The target is a DUF4183 domain-containing protein from Bacillaceae, possibly a single domain of it: MAIIKPFLDAQRFAATIGDGTPDGDDLDFVFADTTPDAGLTAFPTVFASYNLYVNGVLQLDAESTFDGTTLTIIDGNLQNAGVPITIEFLVN

The starting antibody Fv, numbered sequentially along each chain: VH: EVQLQQSGAELVRPGASVKLSCKASGYTFILSSFHWVKQTPVHGLEWIGAIRVSNGNTVYNQKFKGKATLTADISSTTAYMELRSLTSEDSAVYFCISRDYPTGTHYWGQGTTLTVSS VL: DIVMTQSPSSLAVSAGEKVTLSCKSSQSLLSTLKGRNFLAWYQQKPGLSPTLLIYWASTRDSGVPDRFTGSGSGTDFTLTITSVQAEDLAVYYCKQNYNRYTFGGGTKLEIK

Folding the sequences together gives this model.
């Protein structure tokens, strides 16, 4: 029986802490707050997983949430505005 | 059952430094953040700053930059605040506040009284 | 910095009376994305740490009696205590957490 391997793509979105919207201690990002890879017009609605990098450091899963539209960085409003972030979705 | 136990009262001389501690139990320390608040009769409650334990990131109230340094030690589940170049204006009650990530609940320590006296 | 102004600075009332405490911020605490006001009320009884009463301007924390009601939006907020009881003797603080933390100066409530 042949098993066809899934095809994965990586979609990346860049921003800084200062681009987010305050949510108390947390910080919210929508697609419009980001600079995406070329050709992207939205955050994906179907994906295998995502990675969040803050200042180039991969964050634990518990340090962010994503509801399909908004990515929330836990305690993100308690970080300096110029700190870069990268959101990377792994899409089938 | 989350508990924050702060270090005991301190009496120190002007010009010295002091390191206040806040020992945490009953939740996942690495996913927590710690805030520190100063309380005086004249100014009430003043936010000093915060530290995110998982990455060590700190932010400070501009008034306390250069005065306070926040750190956390994962192995002892303890947050610290060091206050340097103490003056009588640093005499206050200092509170630590922990935000527990899974619940989002903020827990307050009992406070530490610092007296700076010559 | 967001400045928080509370009034009155103190008041004394008889048990059973209704009191209204004011808190005003120098800028709006309403998040346009979430539709929430990042304003909290704290109670500090003598000799104790502050305890949370109200968050998001109007949501009571677990275990807080119904006599405590938060209201307001944007820059103007109110804590109302109906039928004040002797145990309500405290200083009441508002706090914004829209951008970092700023506390109001507090309102001292005394019971005659």
């Amino acid at each position: 029986m042949a098993i066809i391997k899934p095809f994965l793509d990586a979609q990346r979105f860049a921003a800084t802490i200062g681009d987010g919207t305050p949510d108390g201690d947390d910080l919210d990002f929508v697609f419009a707050d980001t600079t995406p890879d070329a050709g992207l017009t939205a955050f994906p609605t179907v994906f295998a997983s995502y990675n969040l990098y803050v200042n180039g450091v991969l964050q634990l899963d518990a340090e962010s949430t994503f509801d399909g539209t908004t990515l929330t960085i836990i305690d993100g409003n308690l970080q300096n505005a110029g700190v870069p972030i990268t959101i990377e979705f792994l899409v089938n | 059952e989350v508990q924050l136990q702060q270090s005991g009262a301190e009496l120190v001389r002007p010009g010295a430094s002091v390191k206040l501690s806040c020992k945490a139990s009953g939740y996942t320390f690495i996913l927590s953040s710690f805030h520190w608040v100063k309380q005086t009769p004249v100014h009430g409650l003043e936010w000093i700053g915060a530290i995110r334990v998982s990455n060590g990131n700190t932010v400070y109230n501009q008034k306390f930059k250069g005065k306070a340094t926040l750190t956390a030690d994962i192995s002892s589940t303890t947050a610290y605040m060091e206050l340097r170049s103490l003056t009588s204006e640093d005499s206050a009650v200092y509170f630590c506040i922990s935000r527990d990530y899974p619940t989002g609940t903020h827990y307050w320590g009992q406070g530490t009284t610092l007296t700076v006296s010559s | 910095d967001i400045v928080m102004t509370q009034s009155p600075s103190s008041l004394a009332v008889s048990a059973g009376e209704k009191v209204t405490l004011s808190c005003k911020s120098s800028q709006s605490l309403l998040s346009t994305l979430k539709g929430r006001n990042f304003l909290a009320w704290y109670q500090q009884k003598p000799g104790l740490s502050p305890t949370l009463l109200i968050y998001w301007a109007s949501t009571r924390d677990s275990g807080v009696p119904d006599r405590f009601t938060g209201s307001g939006s944007g820059t103007d907020f109110t804590l109302t205590i109906t039928s004040v009881q002797a145990e309500d003797l405290a200083v009441y603080y508002c706090k914004q957490n829209y951008n970092r933390y700023t506390f109001g100066g507090g309102t001292k409530l005394e019971i005659k």

All structures and outcomes here come from computational prediction, and none has been measured in an assay.

The first trial changes VH Arg99 to Phe and VH Tyr101 to Val, both in CDR-H3, and scores below the starting design, which remains the incumbent. The arginine forms salt bridges with target Asp25, Asp26 and Asp75, whereas phenylalanine only rests against Asp75. Valine keeps the tyrosine's contact with target Ile74 but loses its packing and hydrogen bond at Ala62. VH His106 also loses its hydrogen bond to target Asp25. Removing a positive charge from among these carboxylates is a plausible cost, though either edit could be responsible.

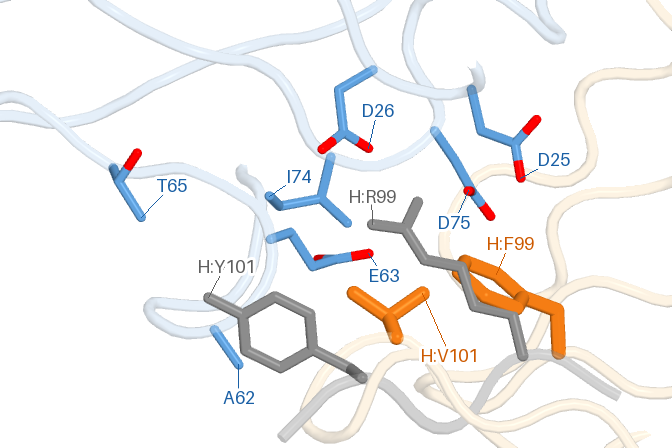
VH Arg99 to Phe and VH Tyr101 to Val, with old side chains in gray, new ones in orange and target residues, including Asp25, Asp26, Ala62 and Asp75, in blue. Dashes in these pictures mark polar contacts in a single prediction; the discussion ignores those that don't recur across predictions.

Trial 2 changes only VH Arg99 to Leu, and it too scores below the incumbent. Leucine merely grazes target Asp25 and cannot replace the salt bridges, and the bond from VH His106 disappears again. New hydrogen bonds elsewhere, to target Gln59 and Asn77, do not compensate. This acidic patch appears to prefer a positive side chain to a hydrophobic one.

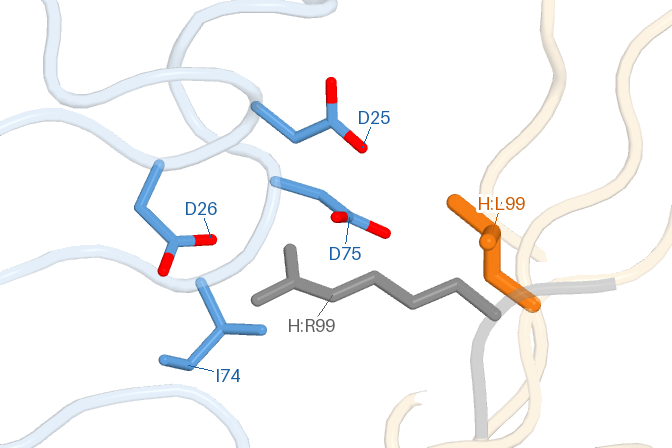
VH Arg99 to Leu, beside target Asp25, Asp26, Ile74 and Asp75.

In trial 3, VH Ser54 to Leu in CDR-H2 and VL Lys34 to Arg in CDR-L1 together score above the incumbent. Leucine trades the serine's hydrogen bond to target Glu63 for packing against Leu60 and Glu63. Arginine keeps the lysine's salt bridges to target Asp23 and Asp28, and its broader guanidinium group adds a hydrogen bond to Thr72. Either edit could supply the gain, which comes even as VH Asn57 loses its bond to target Gln79 and VH Arg99 its bridge to Asp25. Both are carried forward.

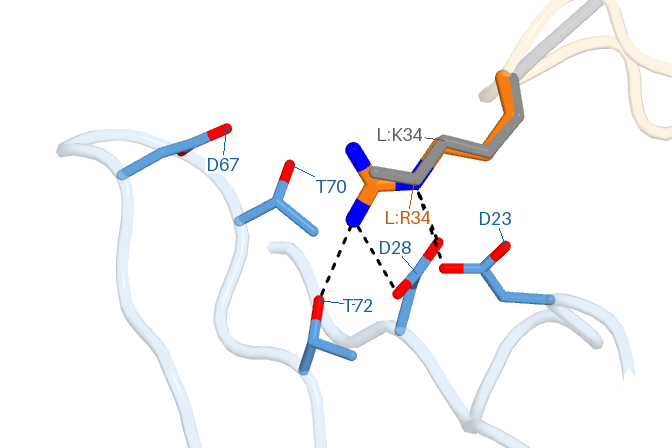
VL Lys34 to Arg, among target Asp23, Asp28, Asp67, Thr70 and Thr72.

Trial 4 pairs VH Arg52 to Lys in CDR-H2 with VL Arg36 to Lys in CDR-L1 and scores below the incumbent. VH Lys52 preserves the salt bridges to target Glu63 and Asp75, but VL Lys36 loses the bridge to Asp23 and finds no stable partner. VL Tyr98 also lets go of target Pro22 and Asn77. Since charge is unchanged, the arginine's reach or shape may matter at one or both sites.

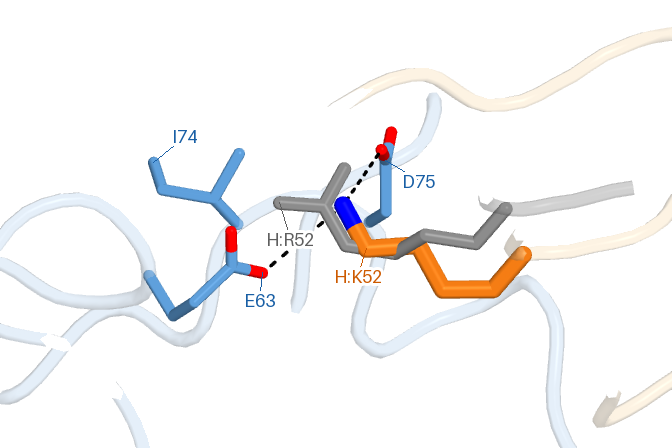
VH Arg52 to Lys, near target Glu63, Ile74 and Asp75.

VL Leu33 to Ile, the CDR-L1 edit of trial 5, scores about level with the incumbent and is not kept. Both isomers lie against Thr21 and Asp28 on the target's strands, a surface that seems indifferent to where the side chain branches.

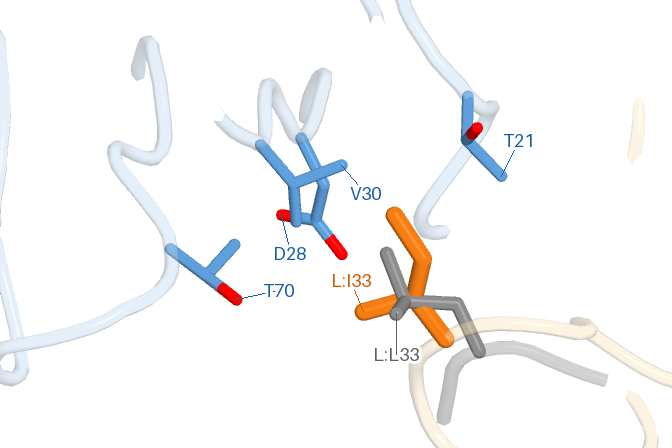
VL Leu33 to Ile, with target Thr21, Asp28, Val30 and Thr70.

Trial 6 combines VH Arg52 to Phe with VH Tyr101 to Leu and roughly ties the incumbent, which stays. Phenylalanine gives up the salt bridges to target Glu63 and Asp75 and instead settles against Asp75, Leu78 and Gln79. Leucine meets target Glu63 and Ile74, where the incumbent's tyrosine only brushes Ala62, and VH Arg99 regains its bridge to Asp25. The new contacts may offset the lost charge pairs, but the separate effects of the edits are unknown.

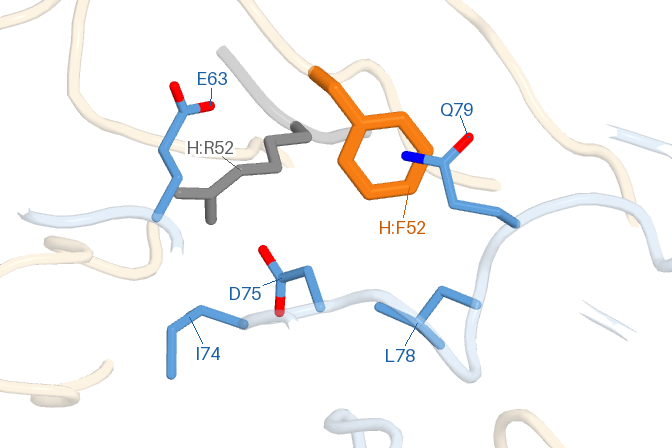
VH Arg52 to Phe, with target Glu63, Asp75, Leu78 and Gln79.

With VH His106 to Tyr in CDR-H3, trial 7 scores about the same as the incumbent, so histidine stays. Either ring offers a hydrogen bond to target Asp25, and preserving that bond is consistent with the even result.

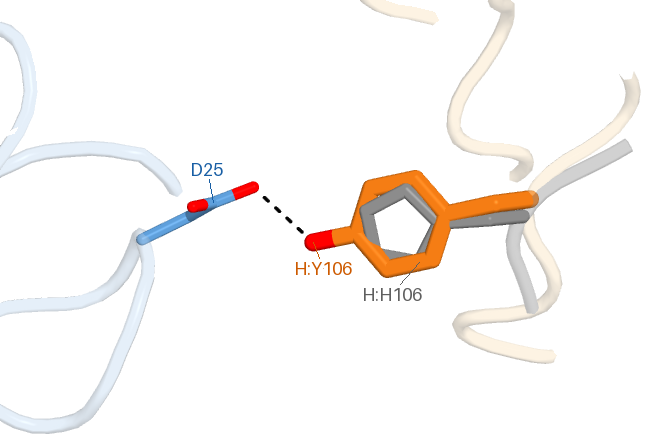
VH His106 to Tyr, next to target Asp25.

Trial 8 changes VL Phe38 to Tyr in CDR-L1 and also comes out about even, leaving the incumbent in place. The ring still covers target Asp23 and Gly24, and the added hydroxyl bonds to Asp23, while VH Arg99 recovers its bridge to Asp25. A new hydrogen bond can yield little when its partners must give up water to form it, which may be the case here.

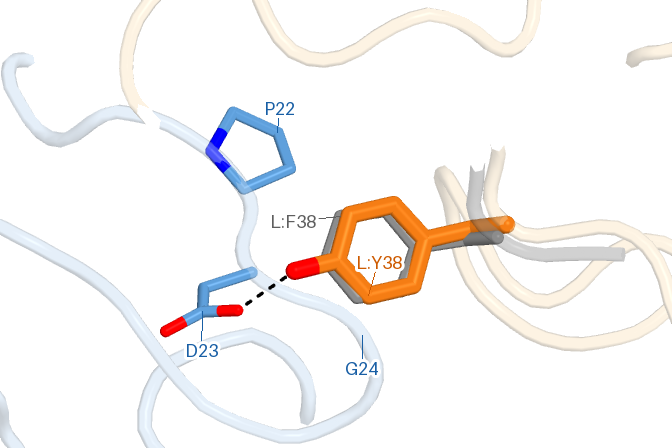
VL Phe38 to Tyr, beside target Pro22, Asp23 and Gly24.

In trial 9, VL Leu33 to His and the CDR-L3 edit VL Tyr98 to Met score on a par with the incumbent, and neither is adopted. Histidine retains the contacts with target Thr21 and Asp28, reaches Thr70 and hydrogen-bonds to Asp28. Methionine sits against target Pro22 as tyrosine does. The bond from this position to target Asn77 uses the binder's backbone, which probably explains why it survives the change of side chain.

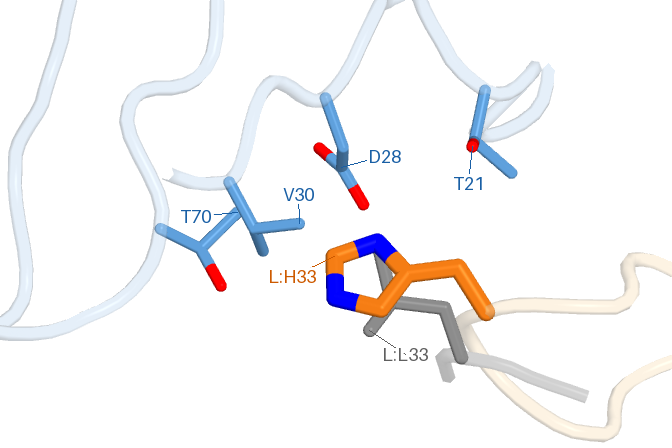
VL Leu33 to His, near target Thr21, Asp28, Val30 and Thr70.

Trial 10 changes VL Tyr101 to Trp in CDR-L3 and scores above the incumbent, which it replaces. The indole NH takes over the hydroxyl's hydrogen bond to target Asp25, although the ring's packing there lapses, as does that of VH Arg52 against Asp75. Nearby, VL Asn97 gains contact with target Gly24 and a bond to Asp25. The larger ring may seat the loop better, but the same VL Asn97 contacts appear in trial 9 without a gain, so they do not fully explain the result.

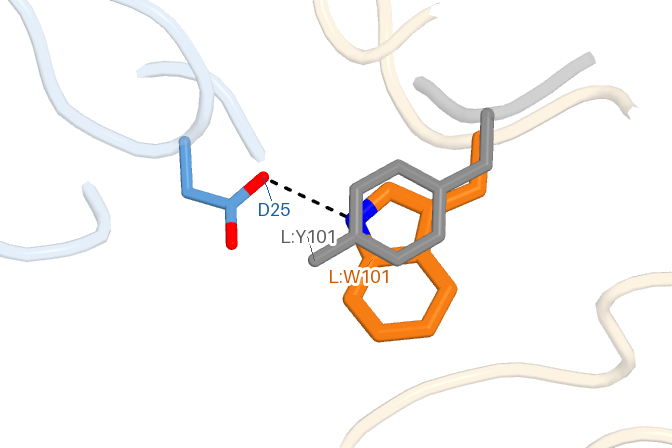
VL Tyr101 to Trp, next to target Asp25.

VL Leu33 to Tyr and the CDR-L3 edit VL Arg100 to Ile put trial 11 below the incumbent. Tyrosine stays on target Thr21 and Asp28, exchanging contact with Val30 for a hydrogen bond to Thr70. The arginine lies against target Leu78 and bonds to its backbone and to Asn80, whereas isoleucine hardly reaches Leu78. VH His35 loses touch with that leucine too. A looser hold on this target loop is a possible cause, though the tyrosine may contribute.

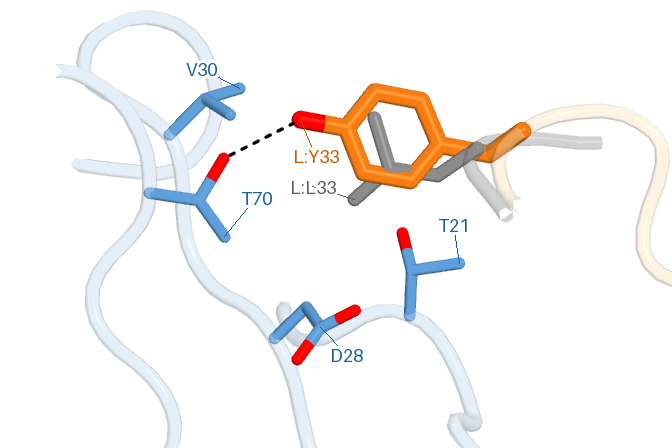
VL Leu33 to Tyr, with target Thr21, Asp28, Val30 and Thr70.

Trial 12, VL Ser31 to Asn in CDR-L1, scores below the incumbent. Both side chains hydrogen-bond to the backbone of target Pro22, so the direct contact does not explain the drop. The bulkier amide may shift its surroundings: VL Arg34 no longer lies against target Asp23 and VL Arg100 loses its bonds to Leu78 and Asn80, although VL Arg36 gains a bridge to Asp23.

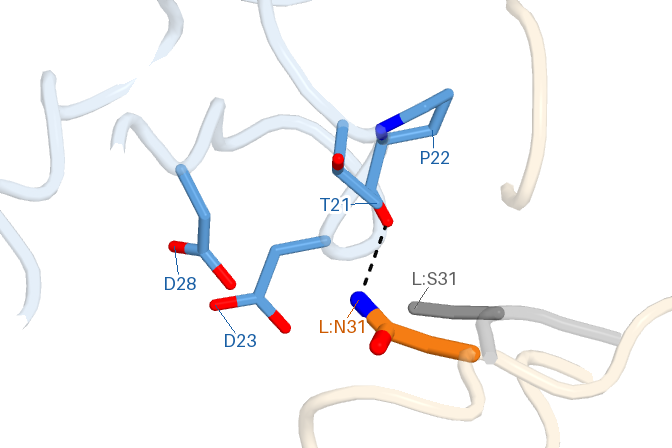
VL Ser31 to Asn, beside target Thr21, Pro22, Asp23 and Asp28.

Trial 13 brings together VH Leu54 to Arg and VH His106 to Tyr, and the pair scores above the incumbent. Arginine keeps the contact with target Leu60 while adding a salt bridge to Glu63 and a hydrogen bond to the backbone of Leu58. Its long stem and charged tip suit a site where a hydrophobic residue adjoins an acidic one. Nearby, VH Arg52 swaps its bridge to target Asp75 for a bond to the Ile74 backbone. Tyrosine maintains the bond to target Asp25 and makes little difference alone in trial 7, so VH Arg54 is the likelier source of the gain. Both edits are carried forward.

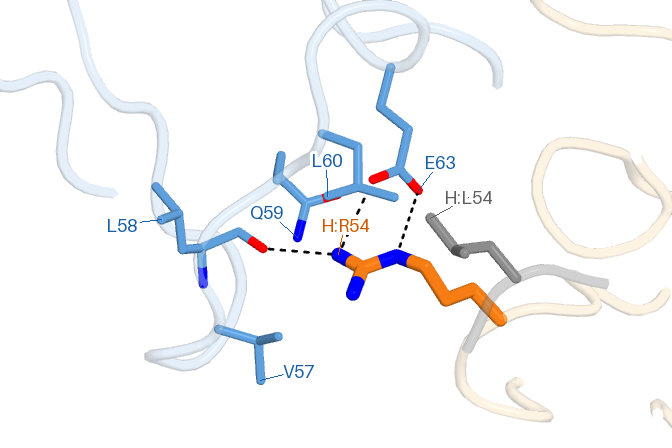
VH Leu54 to Arg, among target Val57, Leu58, Gln59, Leu60 and Glu63.

In trial 14, VL Leu33 to Ile with VL Trp101 to Phe scores below the incumbent. Isoleucine holds on to target Thr21 but this time misses Asp28. Phenylalanine still lies against target Asp25, yet lacks the hydrogen bond donor that both tyrosine and tryptophan offer it. Given the even result for isoleucine in trial 5, that missing bond is the more probable cause.

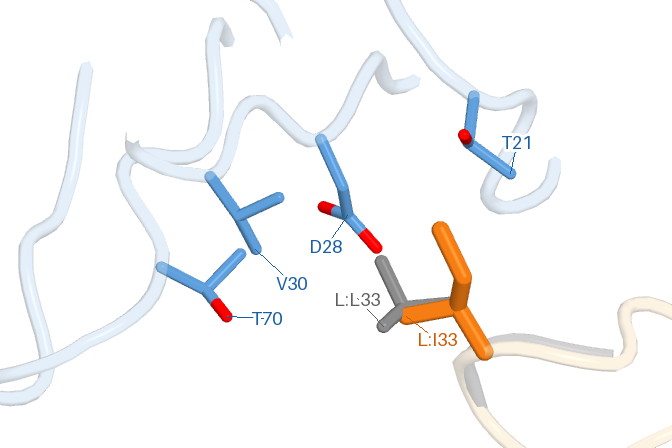
VL Leu33 to Ile, near target Thr21, Asp28, Val30 and Thr70.

Trial 15 changes VH Arg54 to Lys and VL Phe38 to Leu and scores about level, so the incumbent stands. Lysine retains the salt bridge to target Glu63 without the contacts at Leu58 and Leu60. VL Leu38 spans target Pro22, Asp23 and Gly24, and VL Ser31 and VL Asn97 gain contacts along the same stretch. Positive charge may be the main need at VH position 54, unless these gains mask a loss.

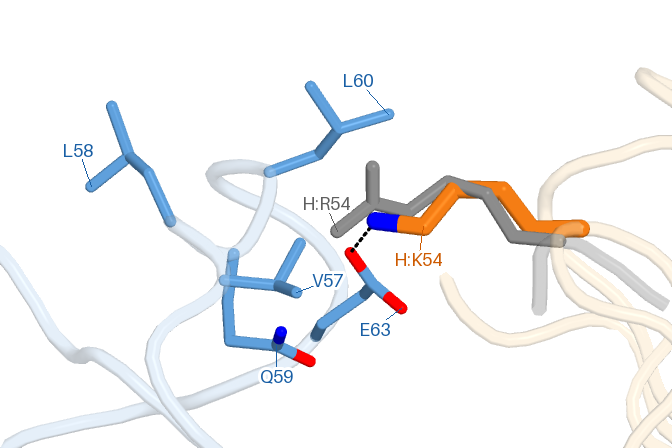
VH Arg54 to Lys, with target Leu58, Leu60 and Glu63.

VL Phe38 to Val, in trial 16, scores much like the incumbent and is not retained. The small side chain touches target Gly24 but no longer Asp23. Its neighbors may take up the slack, as VL Ser31 bonds to the backbone of target Pro22, VL Arg34 meets Thr70 and VL Asn97 meets Gly24. An aromatic ring appears to be optional here.

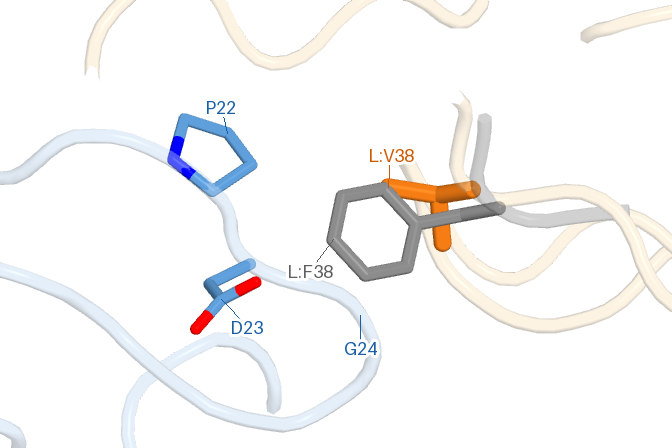
VL Phe38 to Val, beside target Pro22, Asp23 and Gly24.

Trial 17 joins VH Ser33 to Leu in CDR-H1 with VL Arg100 to Ile and scores far below the incumbent. The serine's hydrogen bond to target Asp75 gives way to nonpolar bulk against Asp75 and Leu78. VH Leu31 and VH Pro102 lose contact with target Ala62, and VH Arg54 with Leu60. VL position 100 only skims target Leu78 before and after, which points toward crowding by the new leucine. However, the isoleucine is also part of the drop in trial 11 and cannot be ruled out.

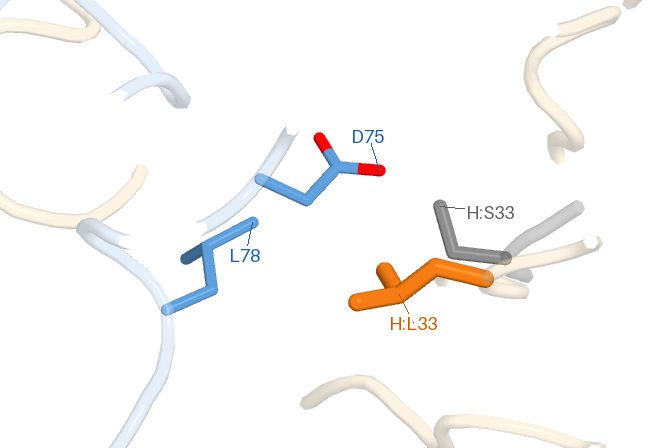
VH Ser33 to Leu, near target Asp75 and Leu78.

In trial 18, VH Ser33 to Ala and the CDR-L3 edit VL Asn99 to Ser score below the incumbent. Alanine has no hydroxyl to bond to target Asp75 and scarcely contacts it, while VL position 99 stays at the fringe of target Asn77. Losing that hydrogen bond without adding bulk would fit a milder drop than in trial 17, though neither trial isolates the VH edit.

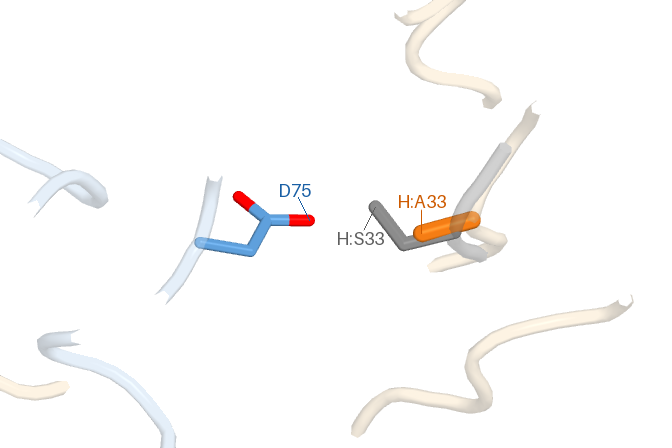
VH Ser33 to Ala, next to target Asp75.

The best design overall is that of trial 13, which scores far above the start and has a confidently predicted interface. It carries VH Ser54 to Arg, VH His106 to Tyr, VL Lys34 to Arg and VL Tyr101 to Trp: VH: EVQLQQSGAELVRPGASVKLSCKASGYTFILSSFHWVKQTPVHGLEWIGAIRVRNGNTVYNQKFKGKATLTADISSTTAYMELRSLTSEDSAVYFCISRDYPTGTYYWGQGTTLTVSS VL: DIVMTQSPSSLAVSAGEKVTLSCKSSQSLLSTLRGRNFLAWYQQKPGLSPTLLIYWASTRDSGVPDRFTGSGSGTDFTLTITSVQAEDLAVYYCKQNYNRWTFGGGTKLEIK

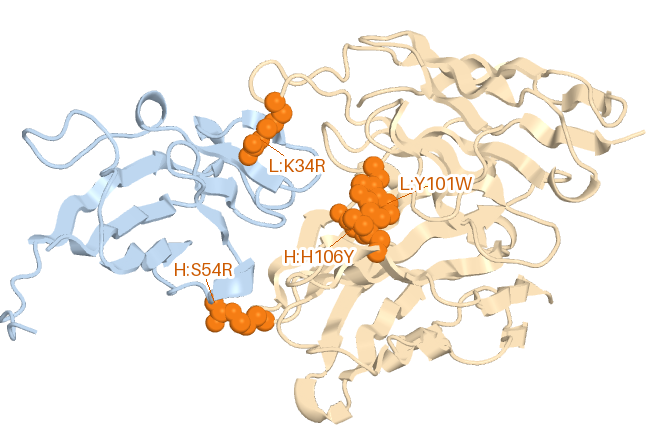
The final complex, with the target in pale blue, the binder in pale orange and the side chains that differ from the start as orange spheres.

The predictions favor a binder that meets this acidic surface with long, positive side chains. The clearest case is VH Arg99, which pairs with target Asp26 and Asp75. Paired edits also support arginine, or perhaps lysine, at VH position 54 facing target Glu63, along with VL Arg34 at Asp23 and Asp28 and VL Arg36 at Asp23. Neutral hydrogen bond donors complete the pattern: a small serine at VH position 33 for target Asp75 and, for target Asp25, tryptophan at VL position 101 with histidine or tyrosine at VH position 106.

The packing positions over target Thr21 to Gly24 look more tolerant. VL position 33 accepts leucine or isoleucine, and VL position 38 accepts aromatic or aliphatic residues, with no predicted benefit from an extra hydrogen bond. The predictions disfavor hydrophobic replacements for VH Arg99. Less directly, they argue against losing the donor at VH position 33 or VL position 101, adding bulk at VH position 33, placing isoleucine at VL position 100, and shortening both VH Arg52 and VL Arg36 to lysine. They also prefer serine to asparagine at VL position 31, even though both make the same hydrogen bond.